Interviewer: What is the target?

Designer: Thioredoxin from Oceanotoga, possibly just one domain of it.

Interviewer: And the site?

Designer: A stretch of strand with charged and hydrophobic side chains, an aromatic helix face and nearby loops.

Interviewer: The target sequence is: MNLKYFISENCGVCHAMEPKIKKIAEELKINFEVFEISKNKEISGQLLIFTVPVLILFNDNLEIKRWVRNFSMIELKKYLIDYKSYFI

The starting nanobody is: QVQLQESGGGLVQAGGSLRLSCAASGTLIRFMDLGWYRQAPGKERELVAGIESSGSTDYADSVKGRFTISRDNAKNTVYLQMNSLKPEDTAVYYCAVLHGGLFGPDYIATYWGQGTQVTVSS

Here is the predicted structure of the unmutated complex.
Amino acid sequence: MNLKYFISENCGVCHAMEPKIKKIAEELKINFEVFEISKNKEISGQLLIFTVPVLILFNDNLEIKRWVRNFSMIELKKYLIDYKSYFI
Amino acid sequence: QVQLQESGGGLVQAGGSLRLSCAASGTLIRFMDLGWYRQAPGKERELVAGIESSGSTDYADSVKGRFTISRDNAKNTVYLQMNSLKPEDTAVYYCAVLHGGLFGPDYIATYWGQGTQVTVSS
């Protein structure tokens, strides 16, 4: 399972949230990748990334859920814990 | 691969009820957001009901109070209970996996089912 995080360089919210999401991913041992959309046009287009930030949870190549713009770190962490524990 | 299969459509008189089912395979819907769309003849597909993995629901204004979306995670199935049906509800109904929230400006739909016809006669 992996998290893909889509940002733009001029997005203050993106940069403020990134270290918080990274910390959650590290605590839960989930792979975390950051994609700047102007440098990653193909994947951003294929995933229909129309705004930033966007965080997507994948299981292999299957999109499970995405969070768009502002989302709760507490709710994100609860969701990821529940998801990971269900497949242990 | 993820597959969604709709069932439960049919012909019903105005004021009647139908219950649609959307059975999923190739994934667990427990962690996903799902929705029901409909497409009437000559119109674009529209989202009419959605349900988040959390259980939170939302509806198009045209169906509020008449339609109820629900899920059964053990059966990996989503339902649409349609009450007080009107001729205007005549459409092909599709289920899909939703991303980006319910009815928000950023939602997208994937893994479409084949659809089930609902016909409401006057």
């Amino acid at each position: 399972m992996n998290l893909k995080y889509f940002i733009s360089e001029n997005c203050g919210v993106c940069h403020a949230m990134e270290p918080k999401i990274k910390k959650i991913a590290e605590e839960l041992k989930i792979n975390f990748e950051v994609f700047e959309i102007s440098k990653n046009k193909e994947i951003s287009g294929q995933l229909l990334i129309f705004t930033v930030p966007v965080l997507i949870l994948f299981n292999d190549n299957l999109e499970i859920k995405r969070w768009v713009r502002n989302f709760s770190m507490i709710e994100l962490k609860k969701y990821l814990i529940d998801y990971k524990s269900y497949f242990i | 691969q993820v597959q969604l299969q709709e069932s439960g459509g049919g012909l019903v008189q105005a004021g009647g009820s139908l219950r649609l089912s959307c059975a999923a395979s190739g994934t667990l819907i427990r962690f996903m957001d799902l929705g029901w769309y409909r497409q009437a003849p000559g119109k674009e597909r529209e989202l009419v009901a959605g349900i988040e993995s959390s259980g939170s629901t939302d509806y198009a204004d045209s169906v509020k109070g008449r339609f109820t979306i629900s899920r059964d995670n053990a059966k990996n199935t989503v339902y649409l209970q349609m009450n007080s049906l009107k001729p205007e509800d005549t459409a092909v109904y599709y289920c899909a996996v939703l991303h980006g929230g319910l009815f928000g400006p950023d939602y997208i739909a994937t893994y479409w089912g084949q659809g089930t016809q609902v016909t409401v006669s006057s």

How should we read the results?

Designer: Every structure and outcome here is predicted, and none is measured. Numbering runs sequentially along each chain, without an antibody scheme.

Interviewer: What about serine in place of the binder's Thr110, in CDR3?

Designer: Thr110 has no lasting target contact. The predicted effect is neutral, and the baseline stays. Serine makes none either, so the missing methyl probably matters little.

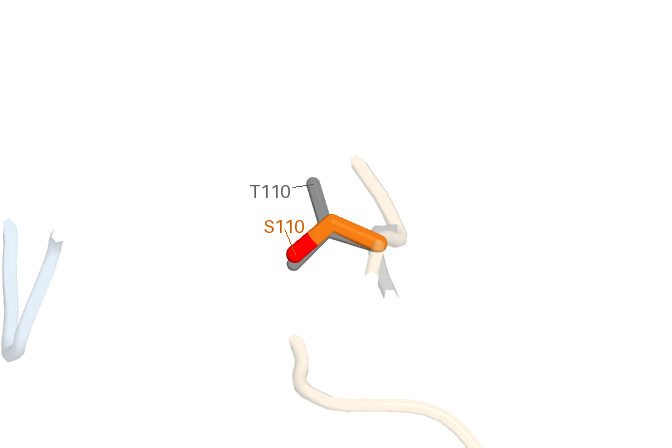
Serine in place of Thr110, with no target residue near enough to draw; close-ups show old side chains gray, new ones orange and target residues blue. Throughout, dashed lines are the polar contacts of just the one model drawn; a bond that most other predictions lack is treated as absent in the text.

Interviewer: In CDR1, isoleucine in place of Leu28, lysine in place of Met32 and tryptophan in place of Asp33?

Designer: Leu28 rests on the target's Tyr86 and Phe87, Met32 on its Leu62 and Ile64, and Asp33 forms a salt bridge with its Lys65. The mutant ranks far lower, with no reliable binding arrangement. Losing the bridge and putting charge against hydrophobic residues could both contribute.

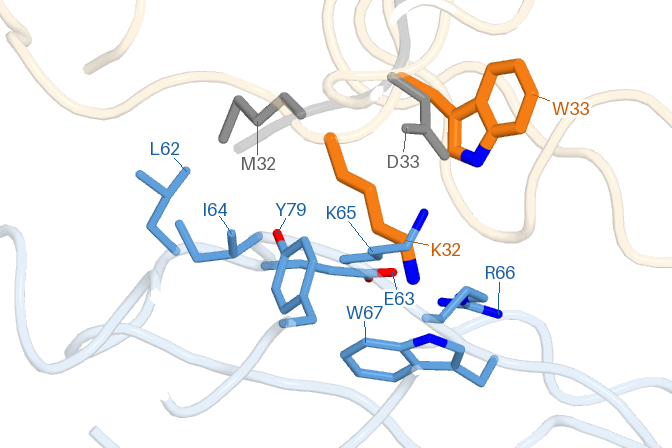
Lysine in place of Met32 and tryptophan in place of Asp33, overlaid on the earlier pose near target Leu62, Ile64 and Lys65.

Interviewer: Phenylalanine in place of His99, in CDR3?

Designer: His99 hydrogen-bonds to the target's Glu63 and touches its Arg66. This substitution is computed to be favorable and enters the baseline. Phe99 lies along target Glu63, Ile64, Lys65 and Arg66. Broader packing apparently outweighs losing the hydrogen bond and Met32's contact with target Leu62.

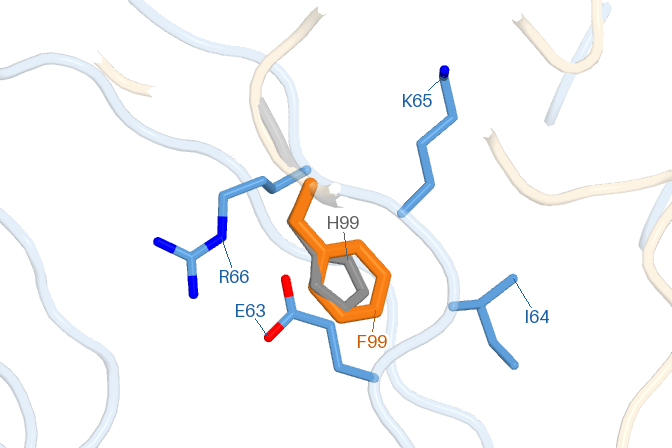
Phenylalanine in place of His99, beside target Glu63 through Arg66.

Interviewer: Proline in place of Gly100?

Designer: Gly100 only grazes the target's Arg66 and Val68. The mutant ranks lower. Proline presses against both, and the binder's Leu102 reaches target Phe50, but the binder's Asp106 loses target Val68 and its salt bridge to Arg69. The rigid ring may reshape CDR3.

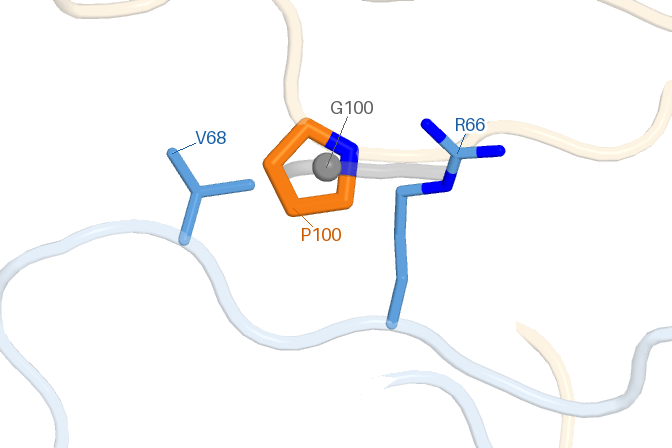
Proline in place of Gly100, beside target Arg66 and Val68.

Interviewer: Valine in place of Arg30, phenylalanine in place of Met32 and, in CDR2, aspartate in place of Ser53?

Designer: Arg30 pairs with the target's Asp82 and leans on its Tyr86. Met32 touches target Ile64, and Ser53 skims Lys65 and Tyr79. The predicted effect is strongly negative. Phe32 keeps Ile64 and Asp53 bridges to Lys65, but Val30 hardly reaches Tyr86. Losing arginine's reach and charge is one possible cause.

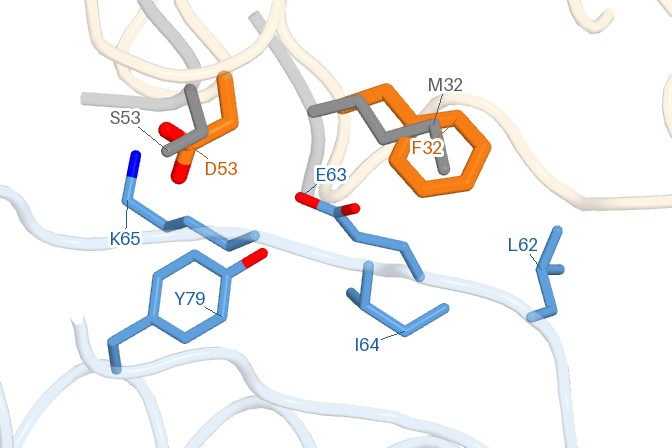
Phenylalanine in place of Met32 and aspartate in place of Ser53, near target Ile64, Lys65 and Tyr79.

Interviewer: Arginine in place of Leu28 and tryptophan in place of Phe31?

Designer: Both old residues touch the target's Tyr86 and Phe87. Phe31 also contacts its Asp82, Tyr83 and Tyr79, with a backbone hydrogen bond to Tyr79. The pair is computed to be unfavorable. Trp31 keeps most of this, but neither newcomer holds Phe87, Arg28 just brushes Tyr86, and Phe99 loses target Lys65. The aromatic patch seems less well covered.

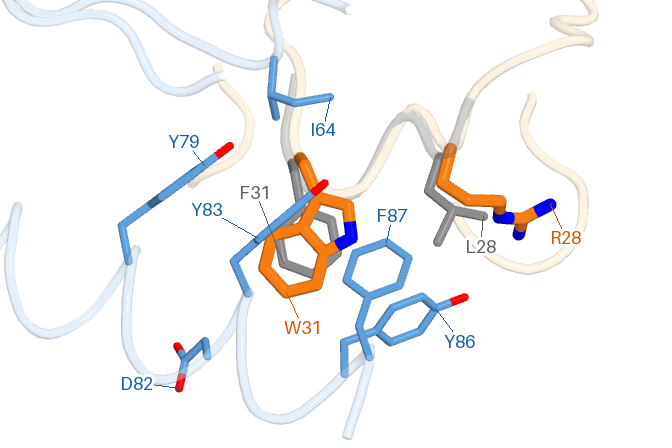
Arginine in place of Leu28 and tryptophan in place of Phe31, near target Tyr79, Tyr86 and Phe87.

Interviewer: Serine in place of Asp106 and alanine in place of Tyr107?

Designer: Asp106 touches the target's Val68 and pairs with its Arg69, while Tyr107 has no stable contact. The mutant ranks higher and becomes the baseline. Ser106 keeps Val68 without the salt bridge, and Ala107 stays clear of the target. These contacts don't explain the gain.

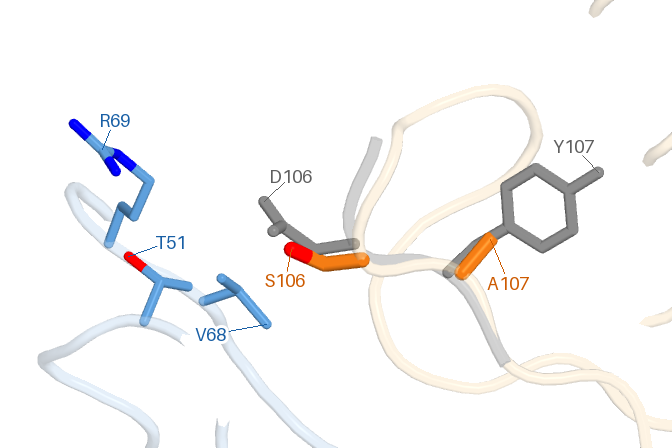
Serine in place of Asp106 and alanine in place of Tyr107, near target Val68 and Arg69.

Interviewer: Isoleucine in place of Leu28, tyrosine in place of Asp33 and leucine in place of Tyr111?

Designer: The old residues meet the target's Tyr86 and Phe87, its Lys65 and its Leu62, respectively. This combination ranks much lower and yields no dependable pose. Losing Asp33's charge is a suspect, but this mutant shares Ile28 with the earlier one that lacked that charge.

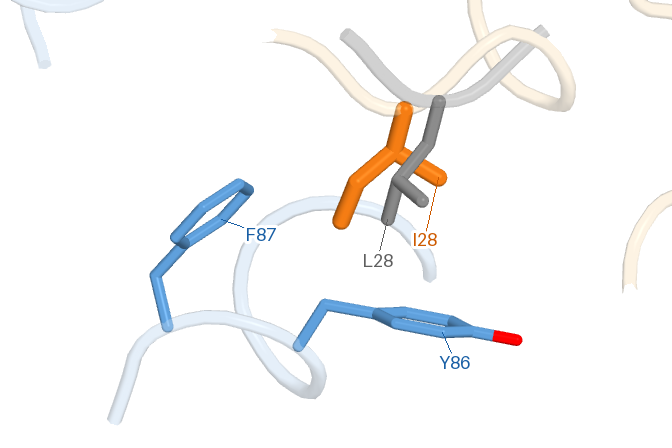
Isoleucine in place of Leu28, beside target Tyr86 and Phe87.

Interviewer: Aspartate in place of Gly26, serine in place of Arg30 and lysine in place of Phe99?

Designer: Gly26, in CDR1, grazes the target's Leu62, Arg30 engages its Asp82 and Tyr86, and Phe99 covers its Glu63 through Arg66. The set is computed to be highly unfavorable, and its placement is uncertain. Giving up both the arginine and the ring may remove too much support.

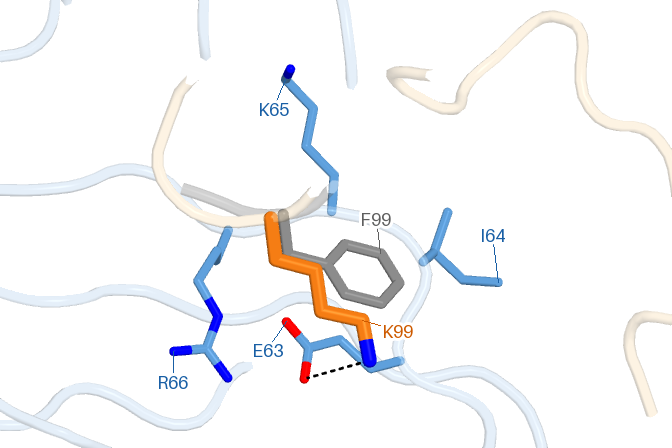
Lysine in place of Phe99, beside target Glu63 through Arg66.

Interviewer: Arginine in place of Phe99 and valine in place of Gly100?

Designer: Phe99 lines the target strand, and Gly100 skirts its Arg66 and Val68. The predicted effect is negative. Arg99 bridges to target Glu63 but sits near the like-charged Arg66. Val100 meets Arg66 and Val68, the binder's Ser106 loses Val68, and its Ser53 hydrogen-bonds to target Lys65. Repulsion or crowding could be responsible.

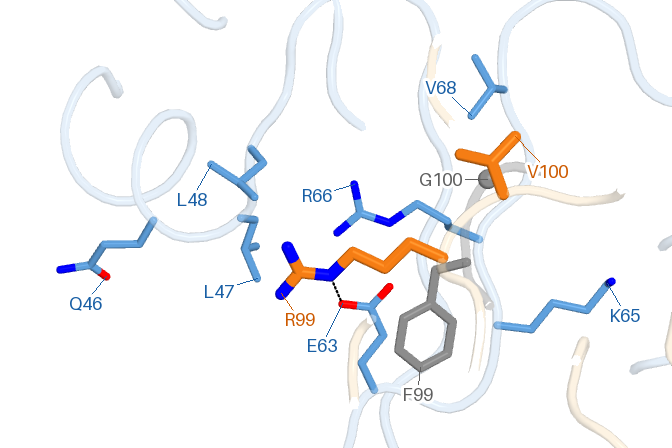
Arginine in place of Phe99 and valine in place of Gly100, near target Glu63, Arg66 and Val68.

Interviewer: Glutamate in place of Asp33 and alanine in place of Phe99?

Designer: Asp33 pairs with the target's Lys65, which Phe99 also touches along the strand. This mutant ranks far lower. Glu33 preserves the bridge, while Ala99 retains only target Arg66. Lost packing is the likelier cause, though glutamate's extra length may matter.

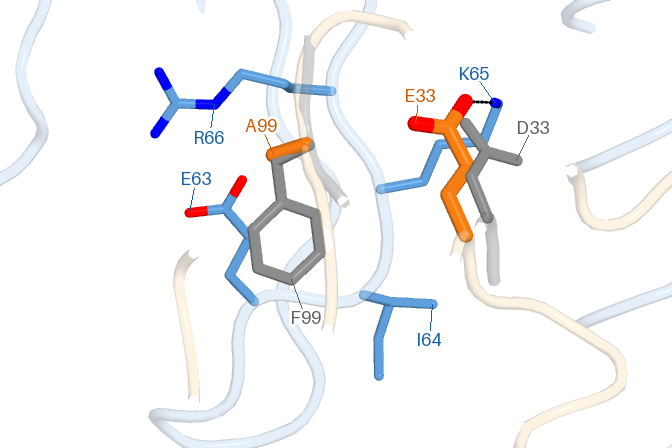
Glutamate in place of Asp33 and alanine in place of Phe99, near target Glu63 through Arg66.

Interviewer: Lysine in place of Ser53 and tryptophan in place of Phe99?

Designer: Ser53 sits at the edge of the target's Lys65 and Tyr79, and Phe99 lies on the strand. The predicted effect is sharply negative, with no convincing pose. Lys53 might repel Lys65, or tryptophan might be too bulky.

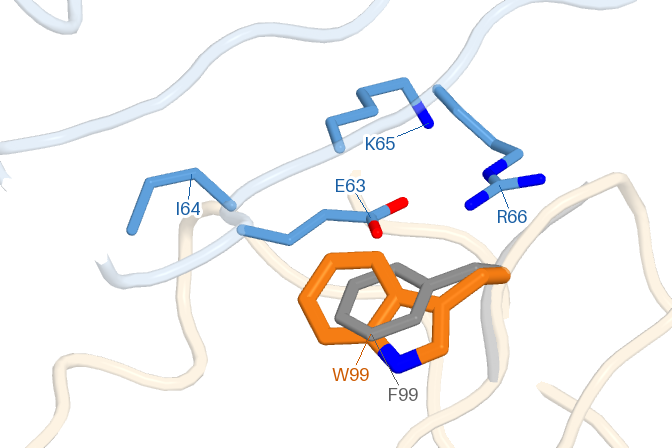
Tryptophan in place of Phe99, overlaid on the earlier pose beside target Glu63 through Arg66.

Interviewer: Phenylalanine in place of Leu28, tyrosine in place of Phe31 and proline in place of Ser53?

Designer: Leu28 and Phe31 cover the target's helix face, and Ser53 lightly touches its Lys65 and Tyr79. Together the substitutions are computed to be very unfavorable. Yet the helix contacts persist, Tyr31 adds a hydrogen bond to target Asp82's backbone, and Pro53 rests on Tyr79. The contacts leave this drop unexplained.

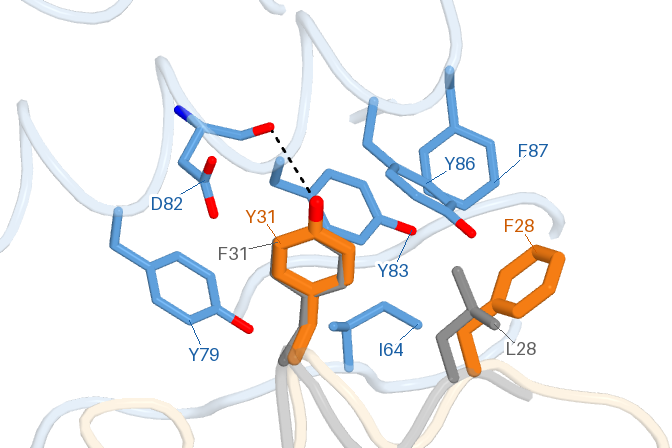
Phenylalanine in place of Leu28 and tyrosine in place of Phe31, near target Tyr79, Asp82, Tyr86 and Phe87.

Interviewer: Valine in place of Leu28, aspartate in place of Ser106 and serine in place of Thr110?

Designer: Leu28 touches the target's Tyr86 and Phe87, Ser106 its Val68, and Thr110 nothing consistently. The predicted effect is positive, so all three join the baseline. Val28 keeps both rings, Asp106 regains target Arg69, and Phe31 recovers target Phe87, although Arg30 loses its bridge to target Asp82. The restored charge pair and snugger packing may both help.

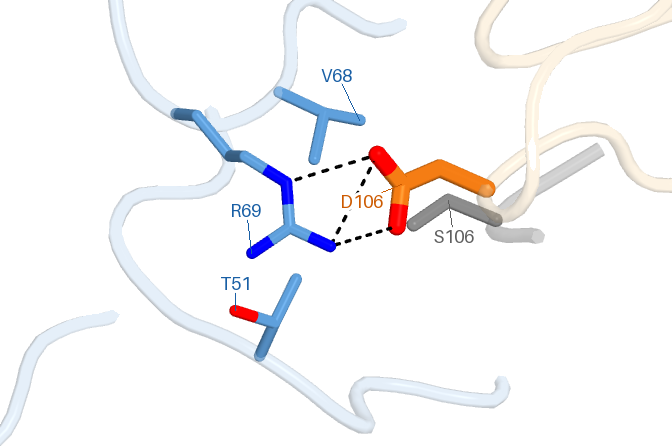
Aspartate in place of Ser106, near target Val68 and Arg69.

Interviewer: Tyrosine in place of Gly100 and isoleucine in place of Tyr111?

Designer: Gly100 is marginally in touch with the target's Arg66 and Val68, and Tyr111 lies against its Leu62. The mutant ranks much lower. Tyr100 contacts Arg66 and Val68, but Ile111 scarcely reaches Leu62, Phe99 loses target Lys65, and Asp106 loses Val68. Each replacement for Gly100 coincides with binder position 106 leaving Val68, suggesting the loop needs glycine.

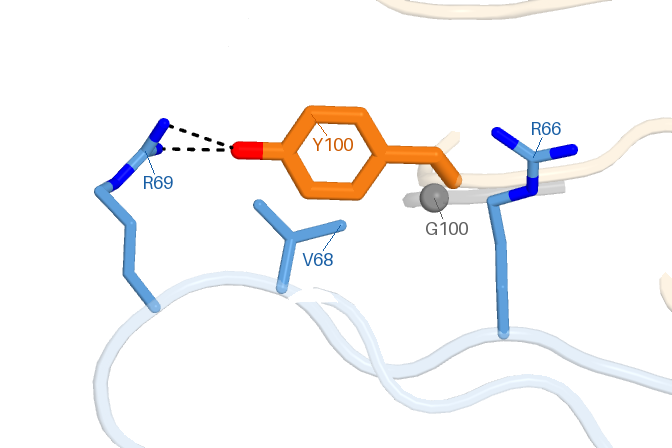
Tyrosine in place of Gly100, near target Arg66, Val68 and Arg69.

Interviewer: Valine in place of Gly26 and tryptophan in place of Tyr111?

Designer: Gly26 brushes the target's Leu62, and Tyr111 rests on it. This pair ranks higher and is kept. Trp111 holds Leu62, while Val26 makes no regular contact. Val28 gains target Ile64, and Arg30 hydrogen-bonds to target Tyr86. A broader ring or a shifted CDR1 could account for the gain.

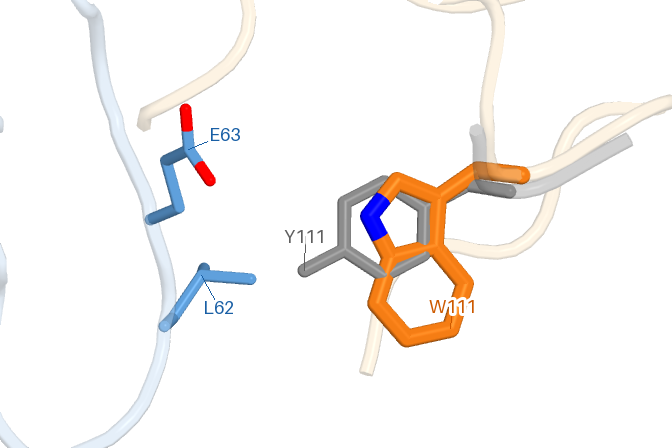
Tryptophan in place of Tyr111, beside target Leu62 and Glu63.

Interviewer: Which design is best overall?

Designer: That one, which ranks far higher than the start and has a confidently predicted interface. It carries Val26, Val28, Phe99, Ala107, Ser110 and Trp111, with the original Asp106 restored.

Its sequence is: QVQLQESGGGLVQAGGSLRLSCAASVTVIRFMDLGWYRQAPGKERELVAGIESSGSTDYADSVKGRFTISRDNAKNTVYLQMNSLKPEDTAVYYCAVLFGGLFGPDAIASWWGQGTQVTVSS

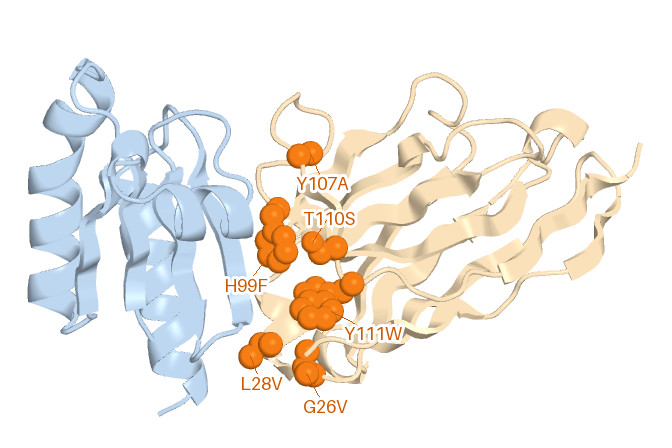
The final complex, with the target pale blue, the binder pale orange and side chains that differ from the start as orange spheres.

Interviewer: What does this target want from a binder?

Designer: The predictions favor hydrophobic cover with well-placed charges. Phe99 along the target's Glu63 through Arg66 is the only gain from a lone substitution, so the other preferences are more tentative. The target's aromatic helix suits Phe31, a compact Val28 and the long Arg30. Its Leu62 and Ile64 suit Met32, with a large aromatic at binder position 111 over Leu62. Acidic Asp33 and Asp106 complement its Lys65 and Arg69.

The predictions argue against replacing Gly100, putting a charged, tiny or oversized residue at binder position 99, or trading Asp33 for an aromatic. An added salt bridge or hydrogen bond does not guarantee a better design, especially when packing is lost elsewhere.